# Minibinder variants against a Micromonosporaceae DUF2513 domain-containing protein

Target sequence: MGAGDWNWNDAWIFVSAVIAERLERDRALHAALPVSGATLADLLAAADFLHHSVPNRTDLEESIRRLAGAGLITVEDDIIEVASAGEQLWRTRPFSGLSSAVMTLQAQLNRAAQPGYTDWTLSENVYTAAVREYSHRLADGR

Starting binder: DERELTEEQVAELERIGERAARQEVKDGSGREAVLKASDEIGNFRAAIPLIRVYFTSLYALRAQ

Predicted starting complex, target first:
């Protein structure tokens, strides 16, 4: 039941998408700009912030396919947003701090949803560009 | 919770995030400081202004 279908990476990527989207929303509203979803570089930054590692291309693609196929996120032109079903699942999770957010969400995913599938593809070029963009942000201030 | 945070609570979280960004530039300890502060709050939604200011401050410091 609970441990079967969603793996830790799926939960990690979902929590990363929530952080990235909310940071982008806050940034846009503070600057009085239209709100948009998160870029892949924003997603990678959130993932690295949460657990000090960057997901590889294959794992990222697979988790995004499962999450989008379940209707928990949307991906349009490589812009990621949390869908209303994902927001509902997020709102009903037990409280946690950041250090345990992924583990807590994996449990919530396994209680409340089933993975799906979509044929969205993360090309090597798009992934590499996102990693490079994120890495340059980190290196600029050295 | 129907009310998010008071203005004073947001300002305090923002000060913590800014300090953490300076710690990150100084010795790489800022990420851990943000995680610790968020865990003490125990409410992920309240951590968003903390994380926002951490990242914006960090990038501004590194752009110099």

All structures and outcomes here are computed predictions, not laboratory measurements.

## 1. L35F

The L35F variant is predicted to leave the binder better able to bind the target. In the binder's second helix, Leu35 rests against target Phe49 and Leu98. Phe35 keeps both and also reaches Leu50 and Ser99, so the larger ring probably covers this mostly hydrophobic patch more fully. This becomes the running best.

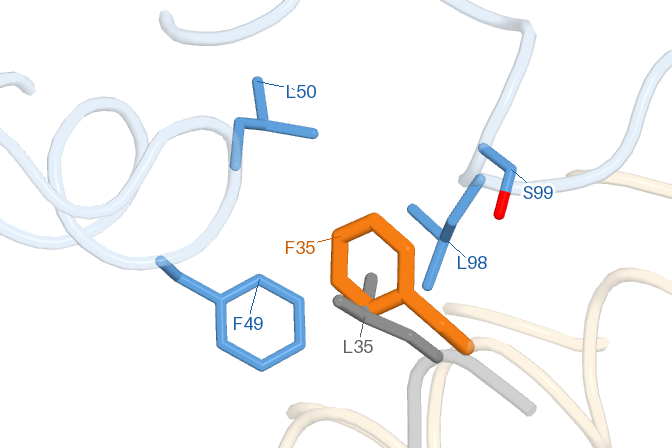
L35F beside target Phe49, Leu50, Leu98 and Ser99, with the old side chain gray, the new one orange and target residues blue. Dashes in these pictures mark polar contacts in a single prediction; a bond that most other predictions lack is treated as absent in the text.

## 2. R31W/F35V/I48D

After R31W/F35V/I48D, predicted binding deteriorates sharply, and the binder has no reliable pose. Trp31 cannot reproduce Arg31's hydrogen bonds to the backbone of target Phe49 and Leu50. Val35 is much smaller than the ring it replaces, and Asp48 puts a charge where isoleucine lay against target Arg22. Any of these could contribute, and none is kept.

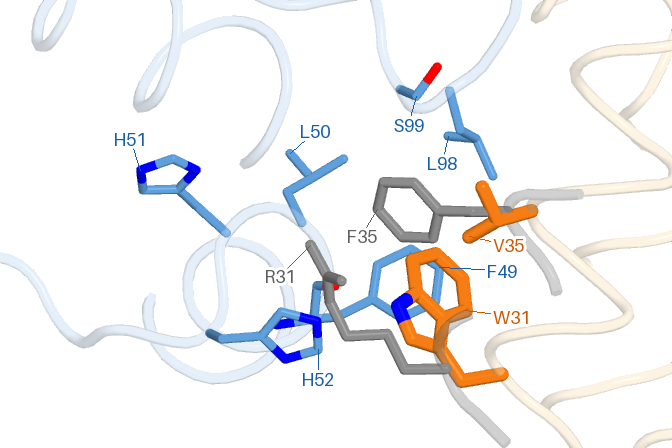
R31W and F35V with target Phe49, Leu50, His52 and Leu98.

## 3. F55Y

If you make F55Y, predicted binding stays put. Phe55, in the binder's third helix, touches target Leu23 and Phe49, whereas Tyr55 touches only Phe49. The added hydroxyl seems to offer nothing on this nonpolar surface, and the running best stands.

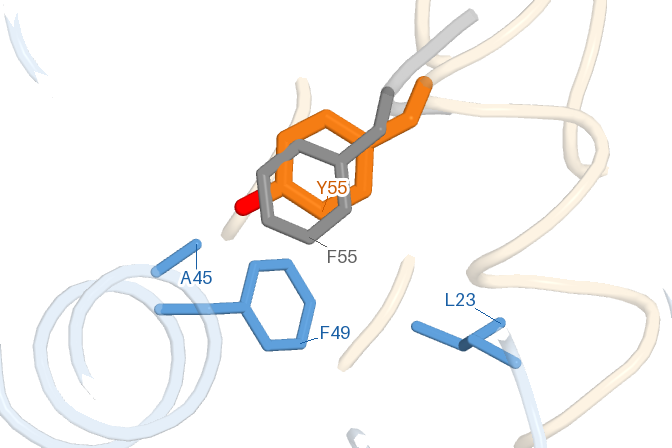
F55Y with target Leu23, Ala45 and Phe49.

## 4. F55W

For F55W, the prediction is that binding improves. Trp55 retains phenylalanine's contacts with target Leu23 and Phe49 and extends to Ala45. The broad indole plausibly fills space left by that small alanine. Trp55 joins Phe35 in the running best.

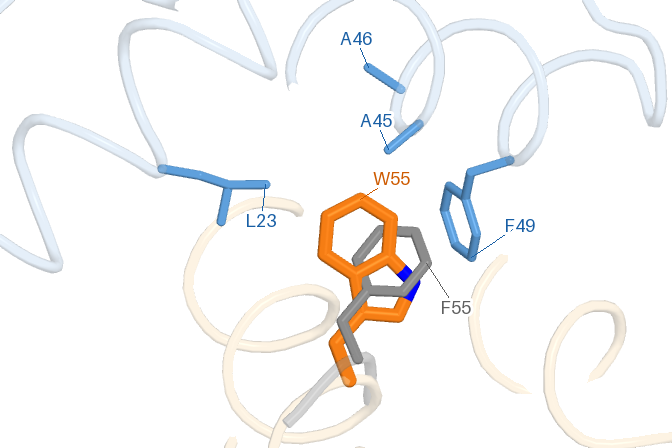
F55W with target Leu23, Ala45, Ala46 and Phe49.

## 5. I48L

I48L leaves the design a weaker binder in the model. Either isomer at this third-helix position lies against target Arg22, and binder Trp55 even gains a contact with target Ala46. The contacts do not explain the decline. Ile48 stays.

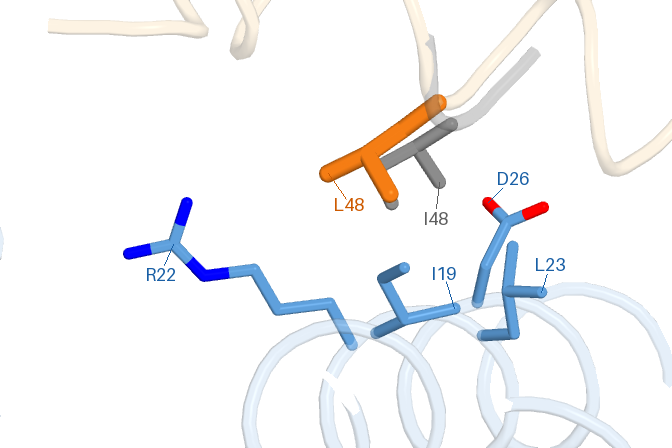
I48L with target Ile19, Arg22, Leu23 and Asp26.

## 6. E7P

The binder bearing E7P is expected to engage the target about as tightly as the running best does. Neither glutamate nor proline makes a lasting target contact here. The position is near the start of the binder's first helix, where proline is often tolerated. The mutation is not kept.

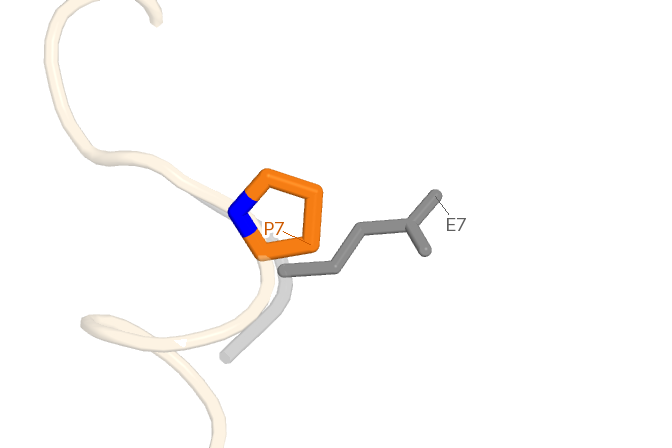
E7P, with no target residue close enough to be drawn.

## 7. S38A/I48L/P49L

The S38A/I48L/P49L variant is predicted to be better able to bind the target. Ala38, in the second helix, gives up serine's hydrogen bond to the backbone of target Leu98 but still nestles against that residue. Leu48 now spans target Ile19, Arg22 and Leu23. Binder position 49 has no consistent target contact before or after.

Elsewhere, binder Glu2 gains a hydrogen bond to target Trp90. Binder Phe44 picks up target Val18 while losing Val15, Leu98 and a backbone hydrogen bond with Ser96.

Since I48L alone was unfavorable, its companions seem to matter, perhaps by reseating the third helix, but no single mutation can take the credit. All three enter the running best.

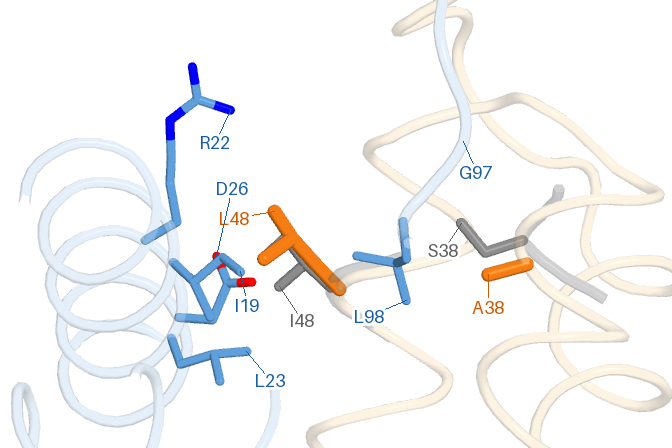
I48L and S38A with target Ile19, Arg22, Leu23 and Leu98.

## 8. Y59I

After Y59I, modelled binding remains comparable. Late in the third helix, Tyr59 leans on target Arg137 and Gly141. Ile59 meets target Leu138 instead, as does binder Trp55 in this variant. One set of peripheral contacts apparently substitutes for another, and Tyr59 stays.

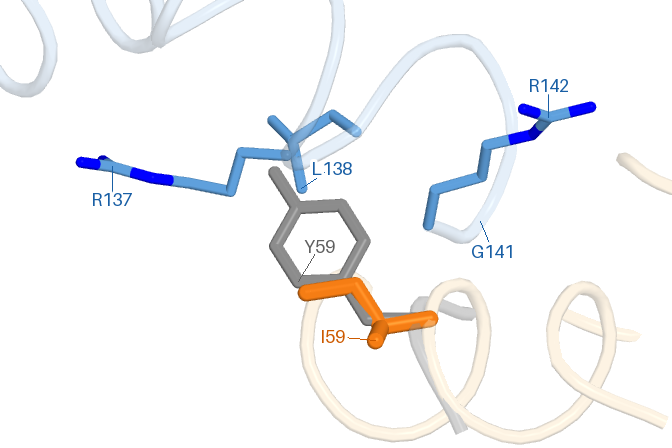
Y59I with target Arg137, Leu138 and Gly141.

## 9. A38V/L48E/W55K

If you make A38V/L48E/W55K, predicted binding goes down steeply, with no dependable placement of the binder. Glu48 and Lys55 bring charges to the sites where leucine and tryptophan covered target Ile19, Leu23 and Phe49. Val38 adds branching next to target Leu98. The cost of burying charge is a plausible cause, though the effects cannot be separated. The running best is unchanged.

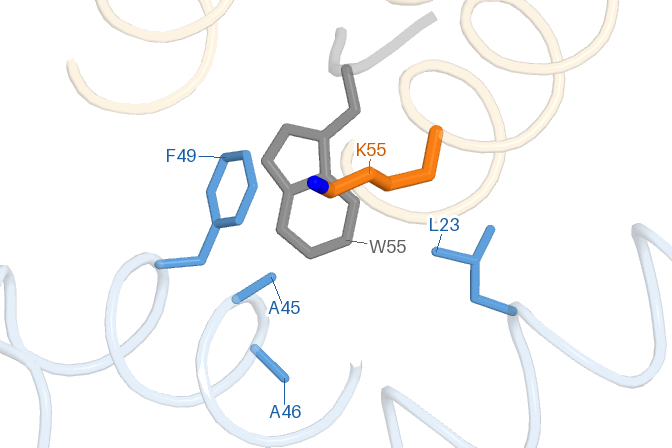
W55K with target Leu23, Ala45, Ala46 and Phe49.

## 10. V34L/F35I/R52H

For V34L/F35I/R52H, the prediction is that binding holds. Leu34 touches target Phe49 as valine did. Ile35 keeps target Phe49, Leu98 and Ser99 but misses Leu50, and binder Ile51 loses target Leu98. Position 52 only grazes the target with either side chain. An aliphatic residue at 35 thus seems acceptable, at least in this combination. None of the mutations is kept.

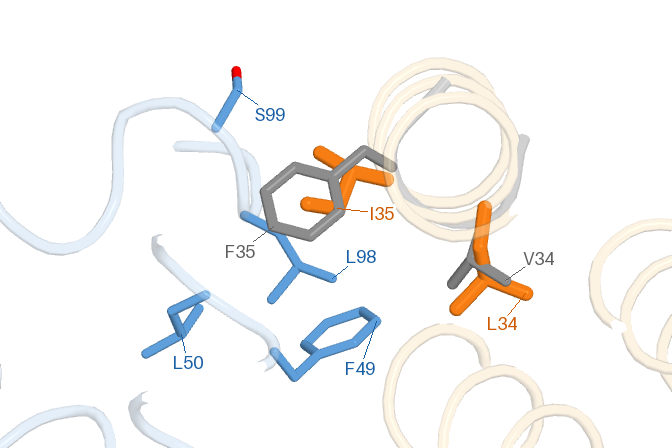
F35I and V34L with target Phe49, Leu50, Leu98 and Ser99.

## 11. R31P

R31P leaves the design a weaker binder by prediction. From the second helix, Arg31 hydrogen-bonds to target His52 and to the backbone of Phe49 and Leu50. Pro31 still touches Phe49 and His52 but has no donor for those bonds, which probably accounts for the decline. Binder Phe35 also loses target Ser99 and Ile51 loses target Leu98, while Arg52 gains target Asp26. Arg31 is retained.

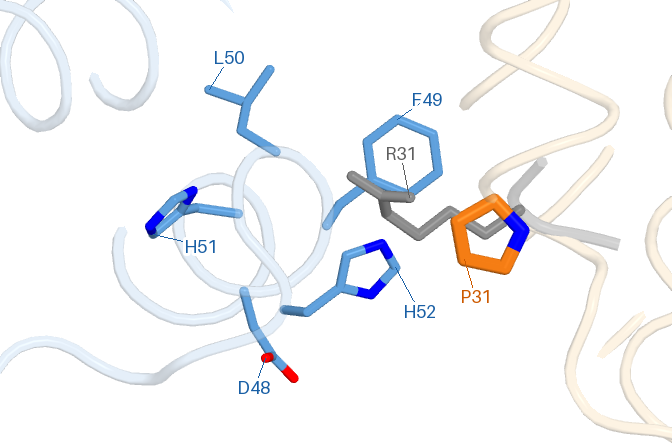
R31P with target Phe49, Leu50 and His52.

## 12. D39G

The binder bearing D39G is expected to engage the target far less tightly than the running best does. Asp39, in the second helix, sits against target Gly97 and hydrogen-bonds to Ser99 and the backbone of Leu98 and Ser99. Glycine only brushes these residues.

Other contacts disappear too, including binder Arg31's bond to target Leu50, Phe35's contact with target Leu98 and Ile51's with target Ile19. The carboxylate appears to anchor the wider interface, although glycine may also loosen the helix. Asp39 stays.

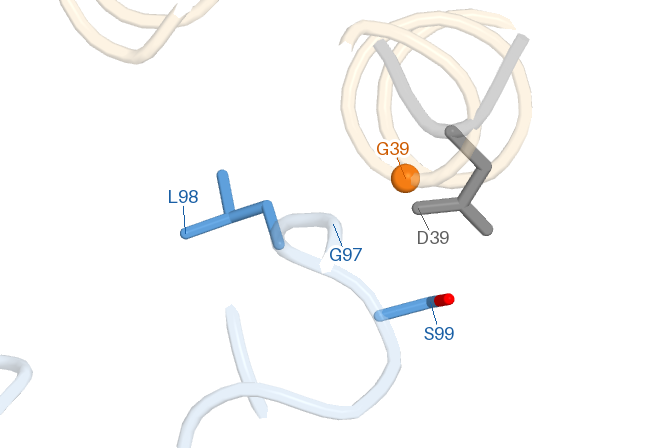
D39G with target Gly97, Leu98 and Ser99.

## 13. A38M/G42R/R62Y

The A38M/G42R/R62Y variant is predicted to be much less able to bind the target. Met38 still meets target Leu98. Arg42, in a binder loop, and Tyr62, in the third helix, turn glancing contacts with target Phe95 and Leu138, respectively, into fuller ones.

However, binder Ala47 loses target Leu98, and Ile51 loses both Leu98 and Ile19. The added bulk may hold the third helix away from the central patch, though which mutation would be responsible is unresolved. All three are dropped.

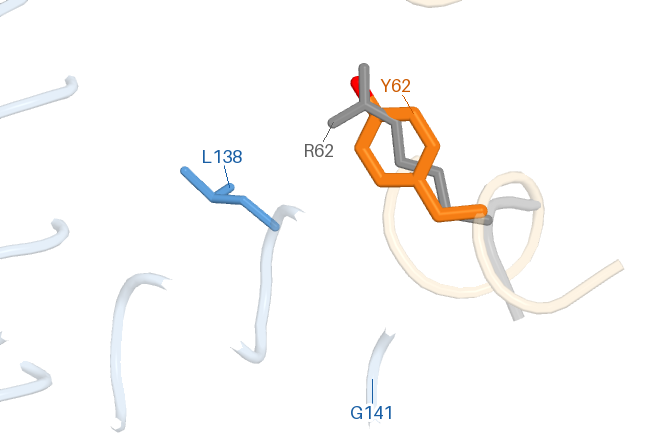
R62Y with target Leu138 and Gly141.

## 14. W55F

After W55F, predicted binding deteriorates greatly. In the running best, Trp55 covers target Leu23, Ala45, Ala46 and Phe49, but the smaller ring reaches only Phe49. Binder Ala47 also loses target Leu98, and a new salt bridge from binder Asp1 to target Arg93 does not compensate. Together with variants 3 and 4, this suggests that the site rewards the full breadth of an indole. Trp55 stays.

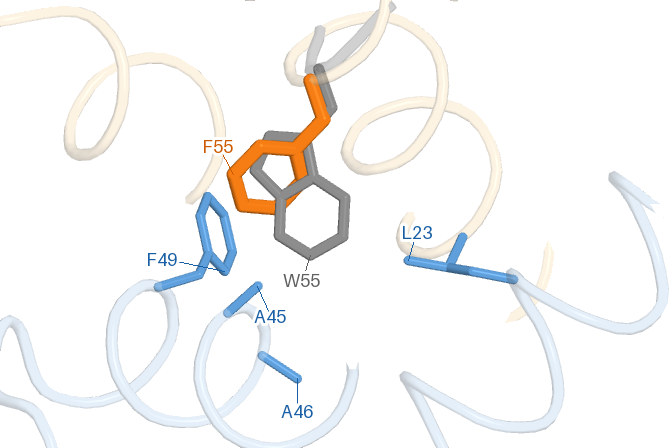
W55F with target Leu23, Ala45, Ala46 and Phe49.

## 15. L48K

If you make L48K, predicted binding goes down sharply, and the model finds no convincing pose. Leu48 lies across target Ile19, Arg22 and Leu23. Lysine would place a positive charge beside the arginine and against nonpolar side chains, a likely mismatch on both counts. Leu48 is retained.

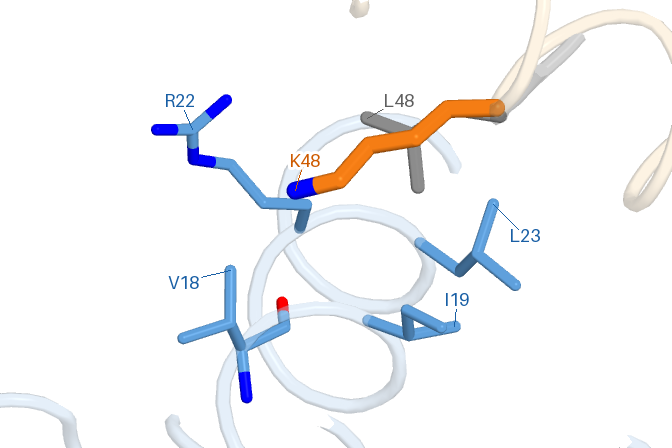
L48K laid onto the earlier design's pose, with target Val18, Ile19, Arg22 and Leu23.

## 16. D1N/F35Y/L48I

For D1N/F35Y/L48I, the prediction is that binding worsens markedly. At the binder's N-terminus, Asn1 keeps little of aspartate's contact with target Phe95. Ile48 touches the same target residues as leucine. Tyr35 still rests on target Phe49, Leu98 and Ser99, and hydrogen-bonds to the backbone of Phe49 and Leu50.

Meanwhile, binder Asp39 loses its bond to the backbone of target Ser99, and Ile51 loses target Ile19 and Leu98. The new hydrogen bonds may come at the price of a shifted fit, but no mutation is tested alone. The running best stands.

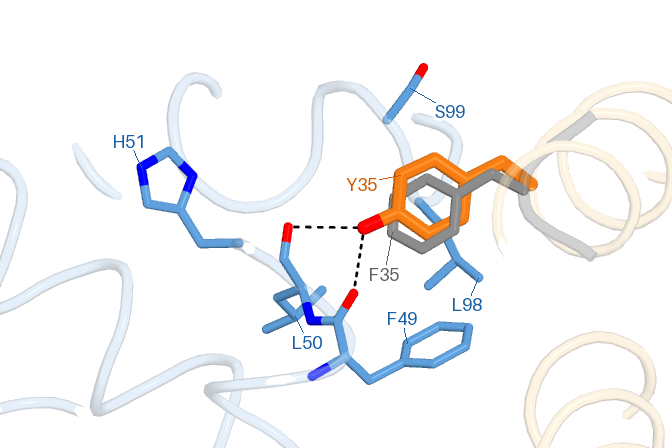
F35Y with target Phe49, Leu50, Leu98 and Ser99.

## What this target wants

The best design overall is variant 7, which carries L35F/S38A/I48L/P49L/F55W. Its interface is modelled confidently, and it is predicted to bind far better than the starting design.

Final binder: DERELTEEQVAELERIGERAARQEVKDGSGREAVFKAADEIGNFRAALLLIRVYWTSLYALRAQ

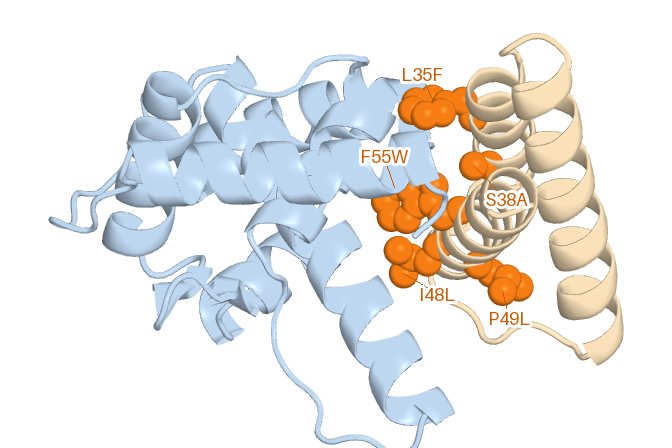
The whole final complex, with the target pale blue, the binder pale orange and side chains that differ from the start as orange spheres.

The predictions favor hydrophobic coverage of target Ile19, Leu23, Phe49 and Leu98 by the binder's second and third helices. Tryptophan is preferred at binder position 55. Phenylalanine suits 35, with isoleucine tolerated in one combination. Position 48 appears to need an aliphatic side chain, with leucine favored only alongside Ala38 and Leu49. Binder Val34, Phe44, Ala47, Ile51 and Tyr54 complete this surface.

The predictions also favor keeping two polar anchors: binder Arg31, bonded to the backbone of target Phe49 and Leu50, and binder Asp39, bonded to the target's Leu98–Ser99 loop. Positions 7 and 59 look more forgiving.

They disfavor removing either anchor, shrinking Trp55 or putting a charge at 48. Larger residues at 38 and lysine at 55 are also suspect, though seen only in combinations. New contacts at the rim bring no predicted benefit in variants that give up central packing.